Scientist: The target is the central domain of yeast transcription elongation factor S-II (TFIIS): LRDQVLKALYDVLAKESEHPPQSILHTAKAIESEMNKVNNCDTNEAAYKARYRIIYSNVISKNNPDLKHKIANGDITPEFLATCDAKDLAPAPLKQKIEEIAKQNLYNAQGATIERS

The starting antibody Fv, with heavy (HC) and light (LC) chains each numbered sequentially, is: VH: QVQLQQSGPRLVRPSQTLSLTCAISGDSVSSSGSRWSWIRQSPSRGLEWLGRTYYKSKWYNDYAVSVKSRITVNPDTSRNQFTLQLNSVTPEDTALYYCARQLRGSNREPLYNFDYWGQGTLVTVSS VL: QSALTQPASVSGSPGQSITISCTGTSSNIGLYNYVNWYQQHPDKAPKVLLYEVSKRPSGVSSRFSGSKSGNTASLTISGLQAEDQADYHCSSYSLRGRYVFGGGTKLTVL

Predicted structure:
């Protein structure tokens, strides 16, 4: 299952991307790794699959072309994708969340994570 | 033949916004095969890519991490130009600023070289 | 402070060959074949000399050649001429759409 999810994430992110295949593969691997870290595929398969559906359905949406670009360029982190509410991936909330993540990363000297916003 | 002509102020005070303009001839700022970048050069850091704007069904931007919180690069299709805004400047932003075209090759092979450059604008940040 | 490391200067006599190194990491030069070299004469903008490690644009002399091994790219100039005296910059694609440059190398032709 994990290999199939990784391939699906890679394929959708690589389609007509500005980034080389190796950069996209690196990103897809990081996303899948965080998904399994948050919801282990072997012990919590249902939650793992649910997270995959949230990510995949939003990435392929024609109404949100910025999401795919922001994932590929690192503006949206694998950690955020693995834990965010589905509503936070809509265009307006996403722009606000990206700014919050950038601000937190700038001030993060101790590895602190962004709490629910 | 592509030519890039820069304009903008050469002296900016600390904490203010640095604004530069790059006028394009021989290509369109909205050309799907072209990417429009700002690059700066200083003795201490050499060349440093800052960011770009480009059109691919819609407008996109990519920015260097070091300036991401302060930079905006905007196209102006009516004047066939693009601009740099860098907010909250410090003396460390003193540099020779270039605009440059980055030519994307075939749709499946990105090219990341800068084939045409503006003449350069030396911007000094000083009080 | 540059993401890619170049020697600050190199020198050579007319007719000789010289090599300028550019060392990065496994996140840029070591991973991608998108290494570029730029020549910059005094008071001029940089001009692309090589792209994709070793490809020459039209109009660039075959005296300029490039290669890479591991994390290090190299520019070789054979048959050195006085007009080759300039600054030389390397660049590479880096992860997630970023670009990095070397600090530049001043070539002096003796």
């Amino acid at each position: 299952l994990r290999d199939q999810v990784l391939k699906a994430l890679y394929d959708v992110l690589a389609k007509e991307s500005e980034h080389p295949p190796q950069s996209i593969l690196h990103t897809a691997k990081a996303i899948e790794s965080e998904m399994n870290k948050v919801n282990n595929c072997d012990t919590n398969e249902a939650a793992y699959k649910a997270r995959y559906r949230i990510i995949y359905s939003n990435v392929i949406s024609k109404n949100n072309p910025d999401l795919k670009h922001k994932i590929a360029n690192g503006d949206i982190t694998p950690e955020f994708l693995a834990t965010c509410d589905a509503k936070d991936l809509a265009p307006a909330p996403l722009k606000q969340k990206i700014e919050e993540i950038a601000k937190q990363n700038l001030y993060n000297a101790q590895g602190a994570t962004i709490e629910r916003s | 033949q592509v030519q890039l002509q820069q304009s903008g102020p050469r002296l900016v005070r600390p904490s203010q916004t640095l604004s530069l303009t790059c006028a394009i001839s021989g290509d369109s700022v909205s050309s799907s095969g072209s990417r429009w970048s700002w690059i700066r050069q200083s003795p201490s850091r050499g060349l440093e890519w800052l960011g770009r704007t480009y059109y691919k069904s819609k407008w996109y931007n990519d920015y260097a991490v070091s300036v991401k919180s302060r930079i905006t690069v905007n196209p102006d299709t009516s004047r066939n130009q693009f601009t740099l805004q860098l907010n909250s400047v410090t003396p460390e932003d003193t540099a020779l600023y270039y605009c440059a075209r980055q030519l994307r090759g075939s749709n499946r092979e990105p090219l990341y070289n800068f084939d045409y450059w503006g003449q350069g604008t030396l911007v000094t940040v000083s009080s | 402070q540059s993401a890619l490391t170049q020697p600050a200067s190199v020198s050579g006599s007319p007719g000789q060959s010289i090599t300028i190194s550019c060392t990065g990491t496994s996140s840029n030069i070591g991973l991608y074949n998108y290494v570029n070299w730029y020549q910059q004469h005094p008071d001029k903008a940089p001009k692309v000399l090589l792209y994709e490690v070793s490809k020459r644009p039209s109009g660039v002399s075959s005296r300029f050649s490039g290669s890479k091994s591991g994390n290090t790219a190299s520019l070789t100039i054979s048959g050195l001429q006085a007009e080759d005296q300039a600054d030389y910059h390397c660049s590479s694609y880096s992860l997630r759409g970023r670009y990095v440059f070397g600090g530049g190398t001043k070539l002096t032709v003796l």

All structures and binding effects here are computed, not measured.

What happens with LC Arg98Phe?

Colleague: This CDR-L3 arginine hydrogen-bonds to the backbone of target Asn73. The mutation is expected to help, and the variant becomes the parent. Phenylalanine lies against target His19 and Asn73, though shedding the arginine may matter as much as adding a ring.

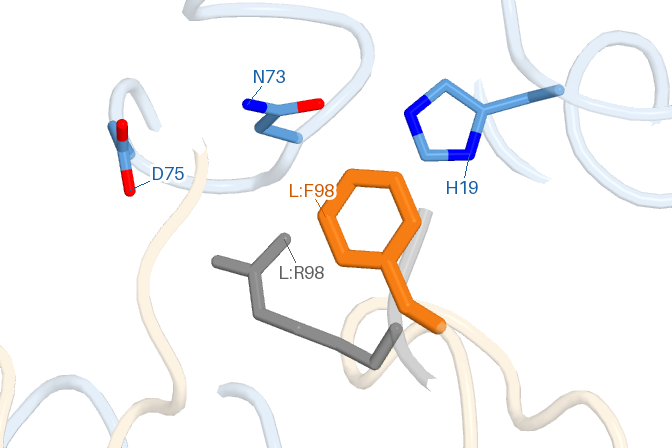
LC Arg98Phe near target His19 and Asn73, with the old side chain gray, the new orange and target residues blue. Throughout, dashed lines are the polar contacts of just the one model drawn; the description keeps to bonds found in a majority of the models.

Scientist: What about HC Pro110Leu with LC Leu31Glu and Arg96Tyr?

Colleague: The proline rests on target Pro20, the leucine has no stable contact, and the arginine grazes target Asn73. The calculation favors the trio, which is carried forward. LC Tyr96 hydrogen-bonds to target Thr27 and covers Asn73 and Gly74. The other new residues only brush the target, so tyrosine is a plausible but unproven contributor.

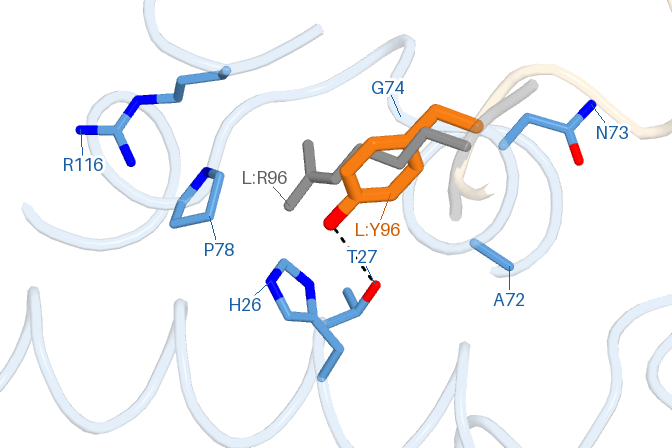
LC Arg96Tyr near target Thr27, Asn73 and Gly74.

Scientist: And HC Gln102Ser and Tyr112Phe with LC Pro57Ala?

Colleague: None of the original residues steadily touches the target. The variant is predicted to be neutral, so the parent stays. HC Phe112, in CDR-H3, reaches target Pro20 without an overall gain.

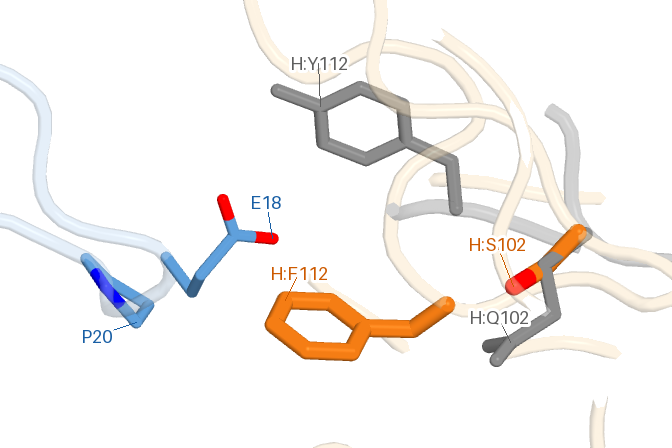
HC Tyr112Phe and Gln102Ser with target Glu18 and Pro20.

Scientist: Suppose HC Leu103Thr accompanies HC Tyr112Phe and LC Pro57Ala instead?

Colleague: That leucine also lacks a lasting contact. No change is expected, and the mutations are dropped. Phenylalanine again meets target Pro20, while HC Arg52 loses its salt bridge to target Glu18.

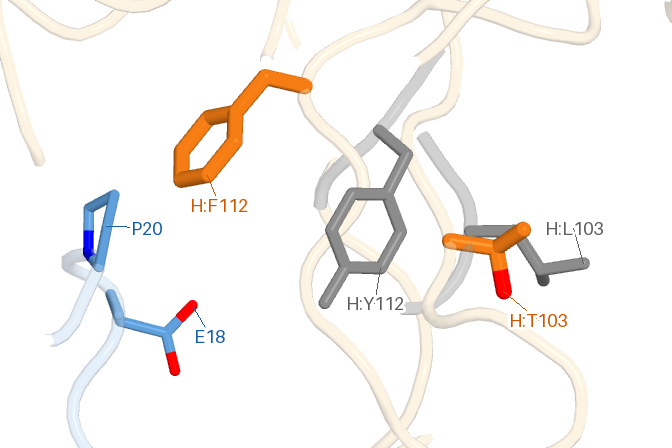
HC Tyr112Phe and Leu103Thr with target Glu18 and Pro20.

Scientist: How about HC Glu109Asn with LC Glu31Tyr and Tyr32Leu?

Colleague: HC Glu109 has no regular partner. In CDR-L1, Glu31 skims target Gln22, while LC Tyr32 spans target Pro20, Gln22 and Ser23. The calculation strongly disfavors this variant. Both new LC residues touch only Gln22, suggesting that leucine cannot replace the broad ring, although the other mutations may contribute.

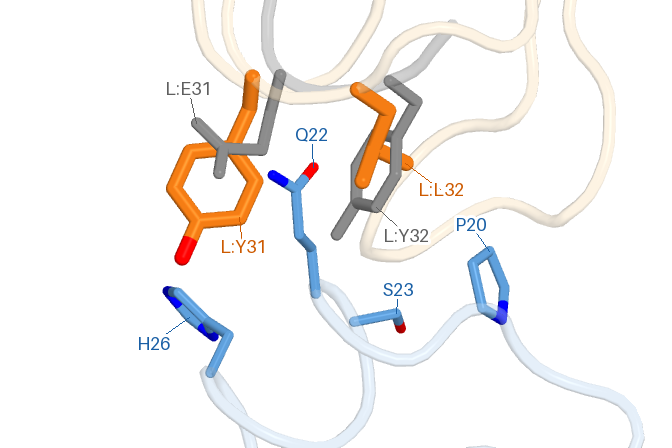
LC Tyr32Leu and Glu31Tyr near target Pro20, Gln22 and Ser23.

Scientist: What does HC Arg52Asn do alone?

Colleague: In the parent, this CDR-H2 arginine pairs with target Glu18. The mutation is predicted to be severely deleterious, leaving no reliable binding arrangement. Since an earlier variant loses that salt bridge harmlessly, side-chain size or shape may matter more than charge.

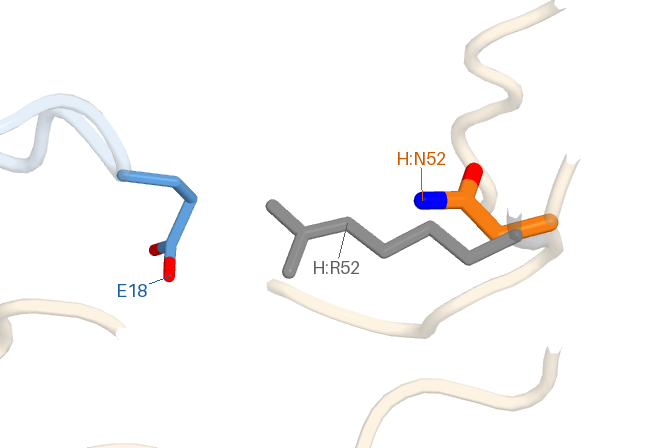
HC Arg52Asn with target Glu18.

Scientist: And HC Lys56Arg and Tyr60Phe with LC Leu95Lys?

Colleague: The lysine engages target Glu18 and the Glu16 backbone, the tyrosine leans on target His69, and the leucine contacts target Ser23 and His26. Together the mutations are expected to hurt. Arginine adds a salt bridge to Glu16, and phenylalanine retains His69. LC Lys95 trades its packing for a hydrogen bond to target Thr27, which LC Tyr96 loses; that exchange may be the cost.

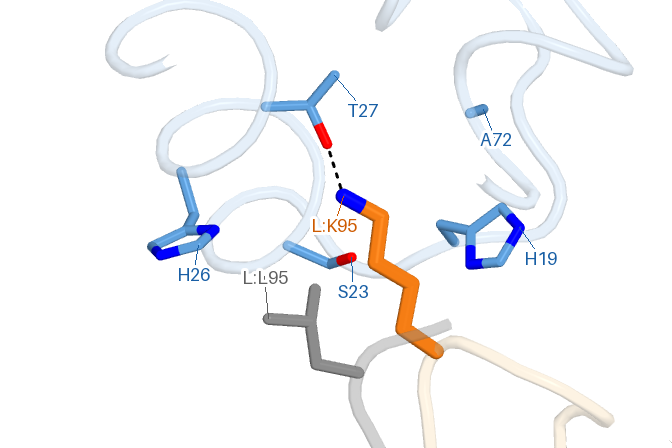
LC Leu95Lys near target Ser23, His26 and Thr27.

Scientist: What if HC Lys56Arg comes with LC Tyr93Ser and Tyr96Gln?

Colleague: The lysine holds target Glu16 and Glu18. LC Tyr93 hydrogen-bonds to target His19 and Ser23 and rests against Pro20, while LC Tyr96 links target Thr27, Asn73 and Gly74. This combination is heavily disfavored by the calculation. The antibody shifts, serine contacts Pro20 and Gln22, and glutamine disengages. Losing the rings probably outweighs arginine's added salt bridge.

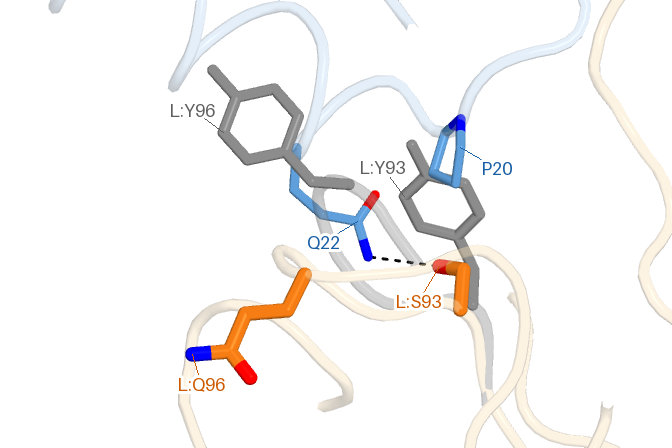
LC Tyr93Ser and Tyr96Gln near target Pro20 and Gln22, with the parent overlaid on the new pose.

Scientist: How do HC Glu109Leu, LC Tyr93Phe and LC Tyr96Asn fare?

Colleague: The glutamate is unengaged, whereas both tyrosines combine packing with hydrogen bonding. The variant is expected to hurt badly. Leucine reaches target Pro21, but phenylalanine keeps only the packing and asparagine loses contact. Both ring and hydroxyl seem useful here, though no mutation is isolated.

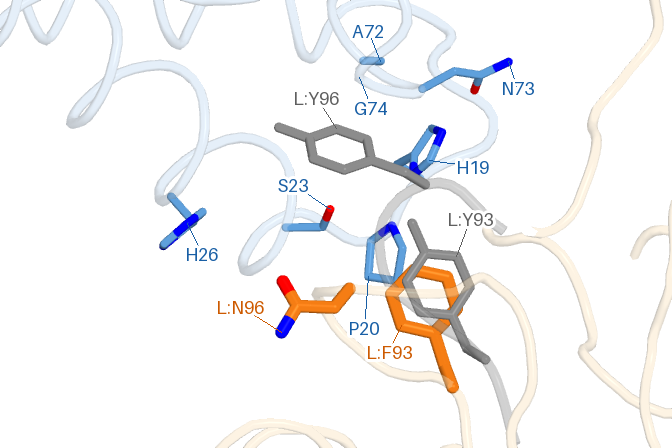
LC Tyr93Phe and Tyr96Asn near target His19, Pro20, Ser23 and Asn73.

Scientist: What about HC Tyr54Phe, Tyr60Phe and Leu103Ile?

Colleague: The tyrosines lie against target Glu18 and His69, respectively, and the leucine makes no steady contact. The prediction is neutral, leaving the parent in place. Both phenylalanines preserve the packing, so these hydroxyls look dispensable.

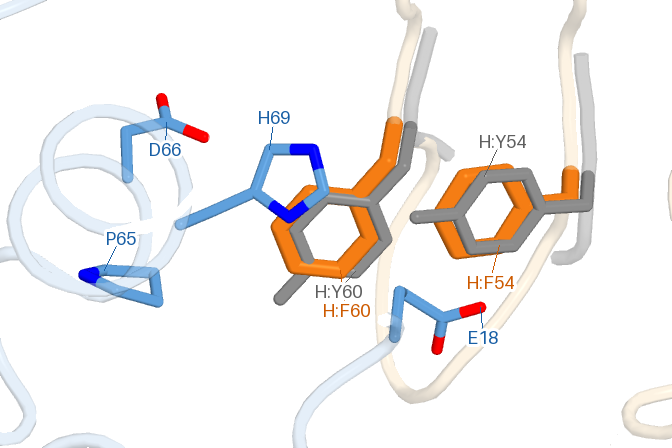
HC Tyr60Phe and Tyr54Phe near target Glu18 and His69.

Scientist: And HC Leu111Arg and Tyr112Phe with LC Tyr99Phe?

Colleague: Only the leucine touches the target, faintly, at Glu18. The set is predicted to be beneficial and joins the parent. HC Phe112 meets target Pro20, and HC Leu110 settles onto target His19 and Pro20. HC Arg111 and LC Phe99 make no stable contact, but earlier variants with Phe112 are neutral, so they may help indirectly.

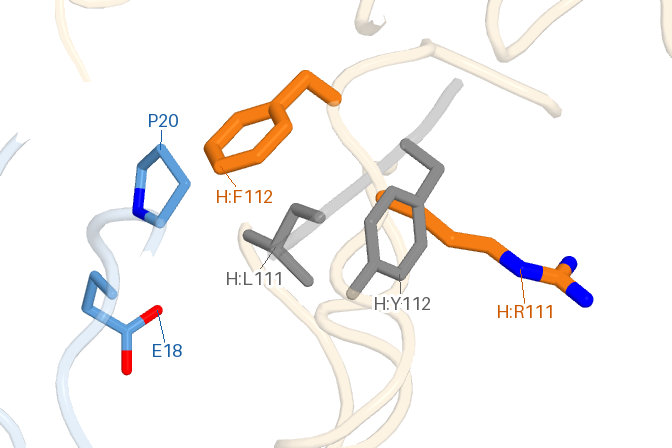
HC Tyr112Phe and Leu111Arg with target Glu18 and Pro20.

Scientist: What follows from HC Leu110Val?

Colleague: That leucine now covers target His19 and Pro20. The calculation has no preference, so leucine stays. Valine contacts target Glu18 and Pro20, suggesting that a smaller nonpolar side chain suffices.

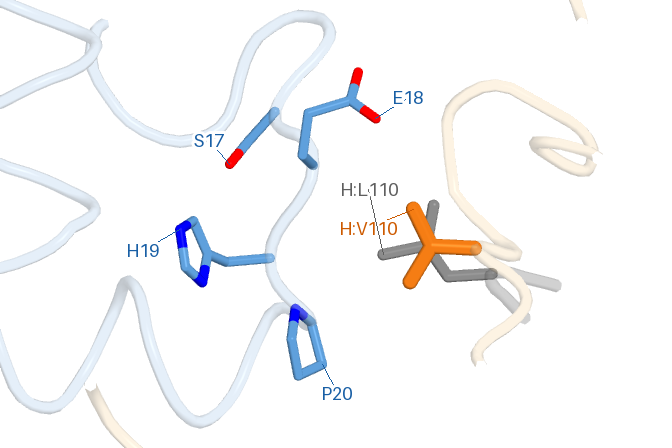
HC Leu110Val near target Glu18, His19 and Pro20.

Scientist: How about HC Asn107Gly with LC Glu31Gly and Gly97Thr?

Colleague: The asparagine grazes target Glu16, the glutamate brushes target Gln22, and the glycine has no firm partner. No net effect is expected, and the parent stands. The new residues make marginal contact at most, which fits tolerant positions.

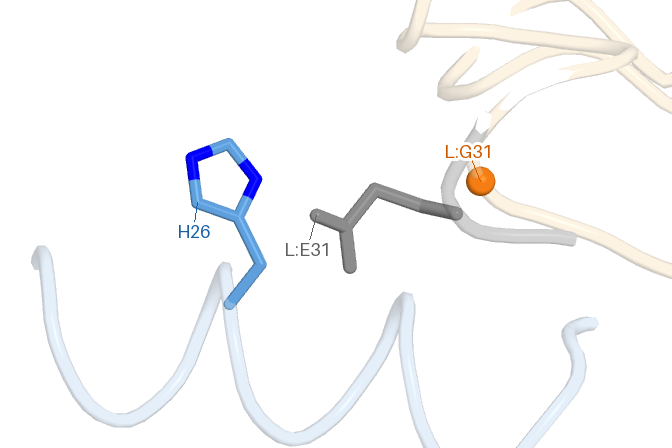
LC Glu31Gly with target His26.

Scientist: And HC Arg52His?

Colleague: In this parent, the arginine only skims target Glu18. Histidine is predicted to be neutral and is not adopted. It makes no steady contact, so a salt bridge seems unnecessary. Its ring may fill space that asparagine cannot, although the parents differ.

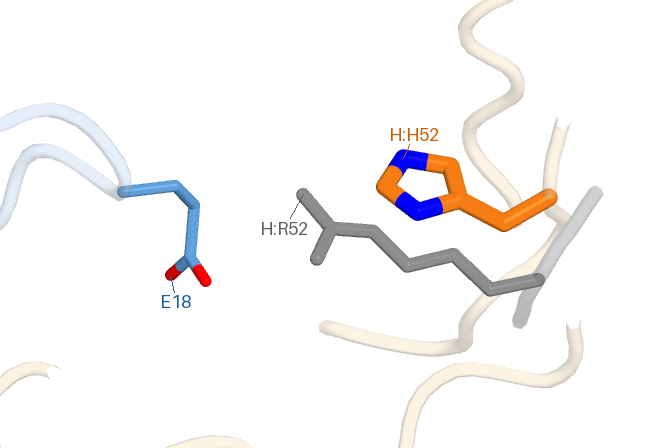
HC Arg52His with target Glu18.

Scientist: What happens with HC Lys58Tyr and Tyr60Ser plus LC Tyr96Gln?

Colleague: The lysine touches target Pro65 and pairs with Asp66, HC Tyr60 rests on target His69, and LC Tyr96 holds target Thr27, Asn73 and Gly74. The calculation disfavors the variant. Both new HC residues hydrogen-bond to Asp66, but glutamine again finds no partner. The new bonds apparently cannot repay the lost aromatic contacts and salt bridge.

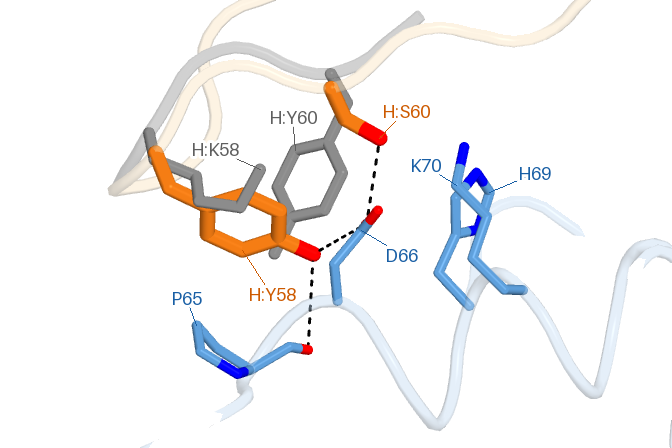
HC Lys58Tyr and Tyr60Ser near target Pro65, Asp66 and His69.

Scientist: And HC Lys58Val and Asn107Lys with LC Phe98Gly?

Colleague: The lysine engages target Pro65 and Asp66, the asparagine brushes target Glu16, and the phenylalanine lies against target His19 and Asn73. The set is expected neither to help nor to hurt, and is dropped. Valine keeps Pro65, the new lysine grazes Glu16, and glycine loses contact. Added packing elsewhere in CDR-H2 may compensate, or the lost contacts may matter little.

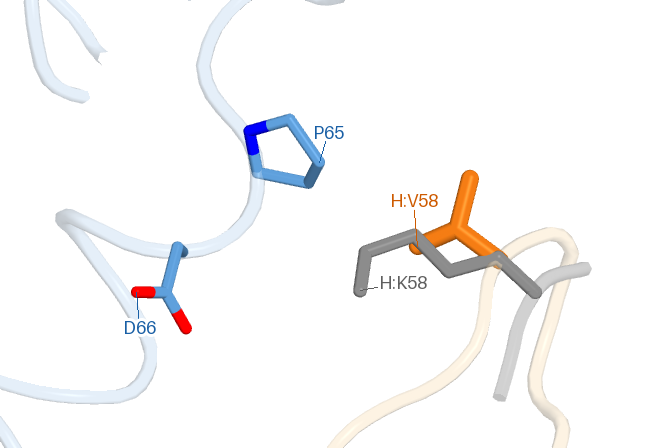
HC Lys58Val near target Pro65 and Asp66.

Scientist: What does LC Tyr32Asn do?

Colleague: The tyrosine stretches across target Pro20, Gln22 and Ser23. This mutation alone is predicted to be highly deleterious. The antibody can no longer be placed with confidence, suggesting that the ring is an anchor a small polar residue cannot replace.

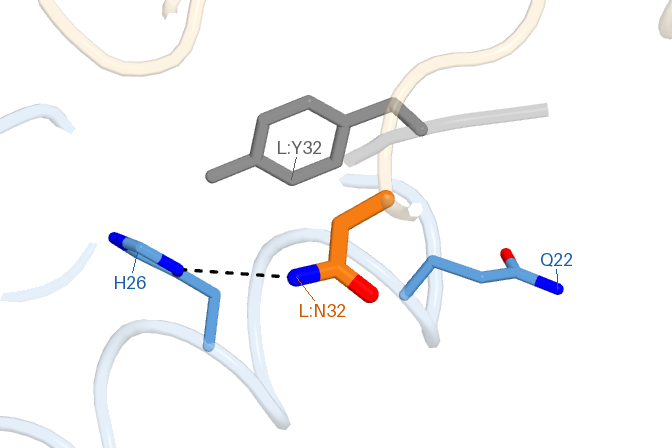
LC Tyr32Asn near target Gln22 and His26, with the parent overlaid on the new pose.

Scientist: Which design is best overall?

Colleague: It carries HC Pro110Leu, Leu111Arg and Tyr112Phe, with LC Leu31Glu, Arg96Tyr, Arg98Phe and Tyr99Phe. The calculation greatly favors it over the start and models its interface confidently: VH: QVQLQQSGPRLVRPSQTLSLTCAISGDSVSSSGSRWSWIRQSPSRGLEWLGRTYYKSKWYNDYAVSVKSRITVNPDTSRNQFTLQLNSVTPEDTALYYCARQLRGSNRELRFNFDYWGQGTLVTVSS VL: QSALTQPASVSGSPGQSITISCTGTSSNIGEYNYVNWYQQHPDKAPKVLLYEVSKRPSGVSSRFSGSKSGNTASLTISGLQAEDQADYHCSSYSLYGFFVFGGGTKLTVL

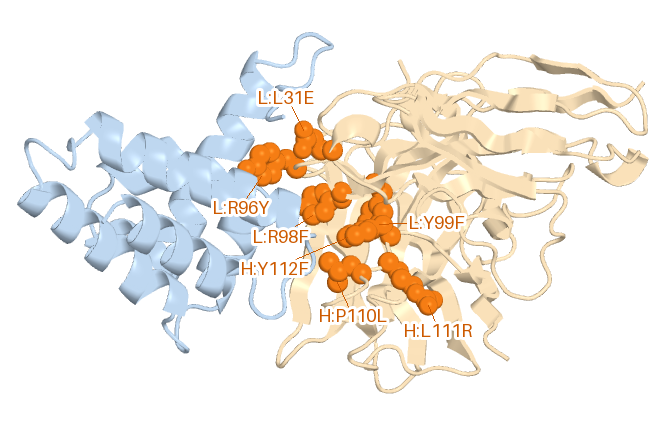
The final complex, with target pale blue, binder pale orange and mutated side chains as orange spheres.

Scientist: What does this target want from a binder?

Colleague: The predictions favor tyrosines at LC 32, 93 and 96, covering target Pro20, Ser23 and Asn73, with the latter two also supplying hydrogen bonds. Nonpolar residues at HC 110 and 112 suit Pro20. The favored design surrounds target Glu18 with positive HC Arg35, Lys56 and Arg104, pairs HC Lys68 with target Asp75, and keeps rings at HC 54 and 60, beside target Glu18 and His69.

The predictions disfavor asparagine at HC 52, and variants with lysine at LC 95 or smaller replacements for those LC tyrosines, even when new contacts form elsewhere.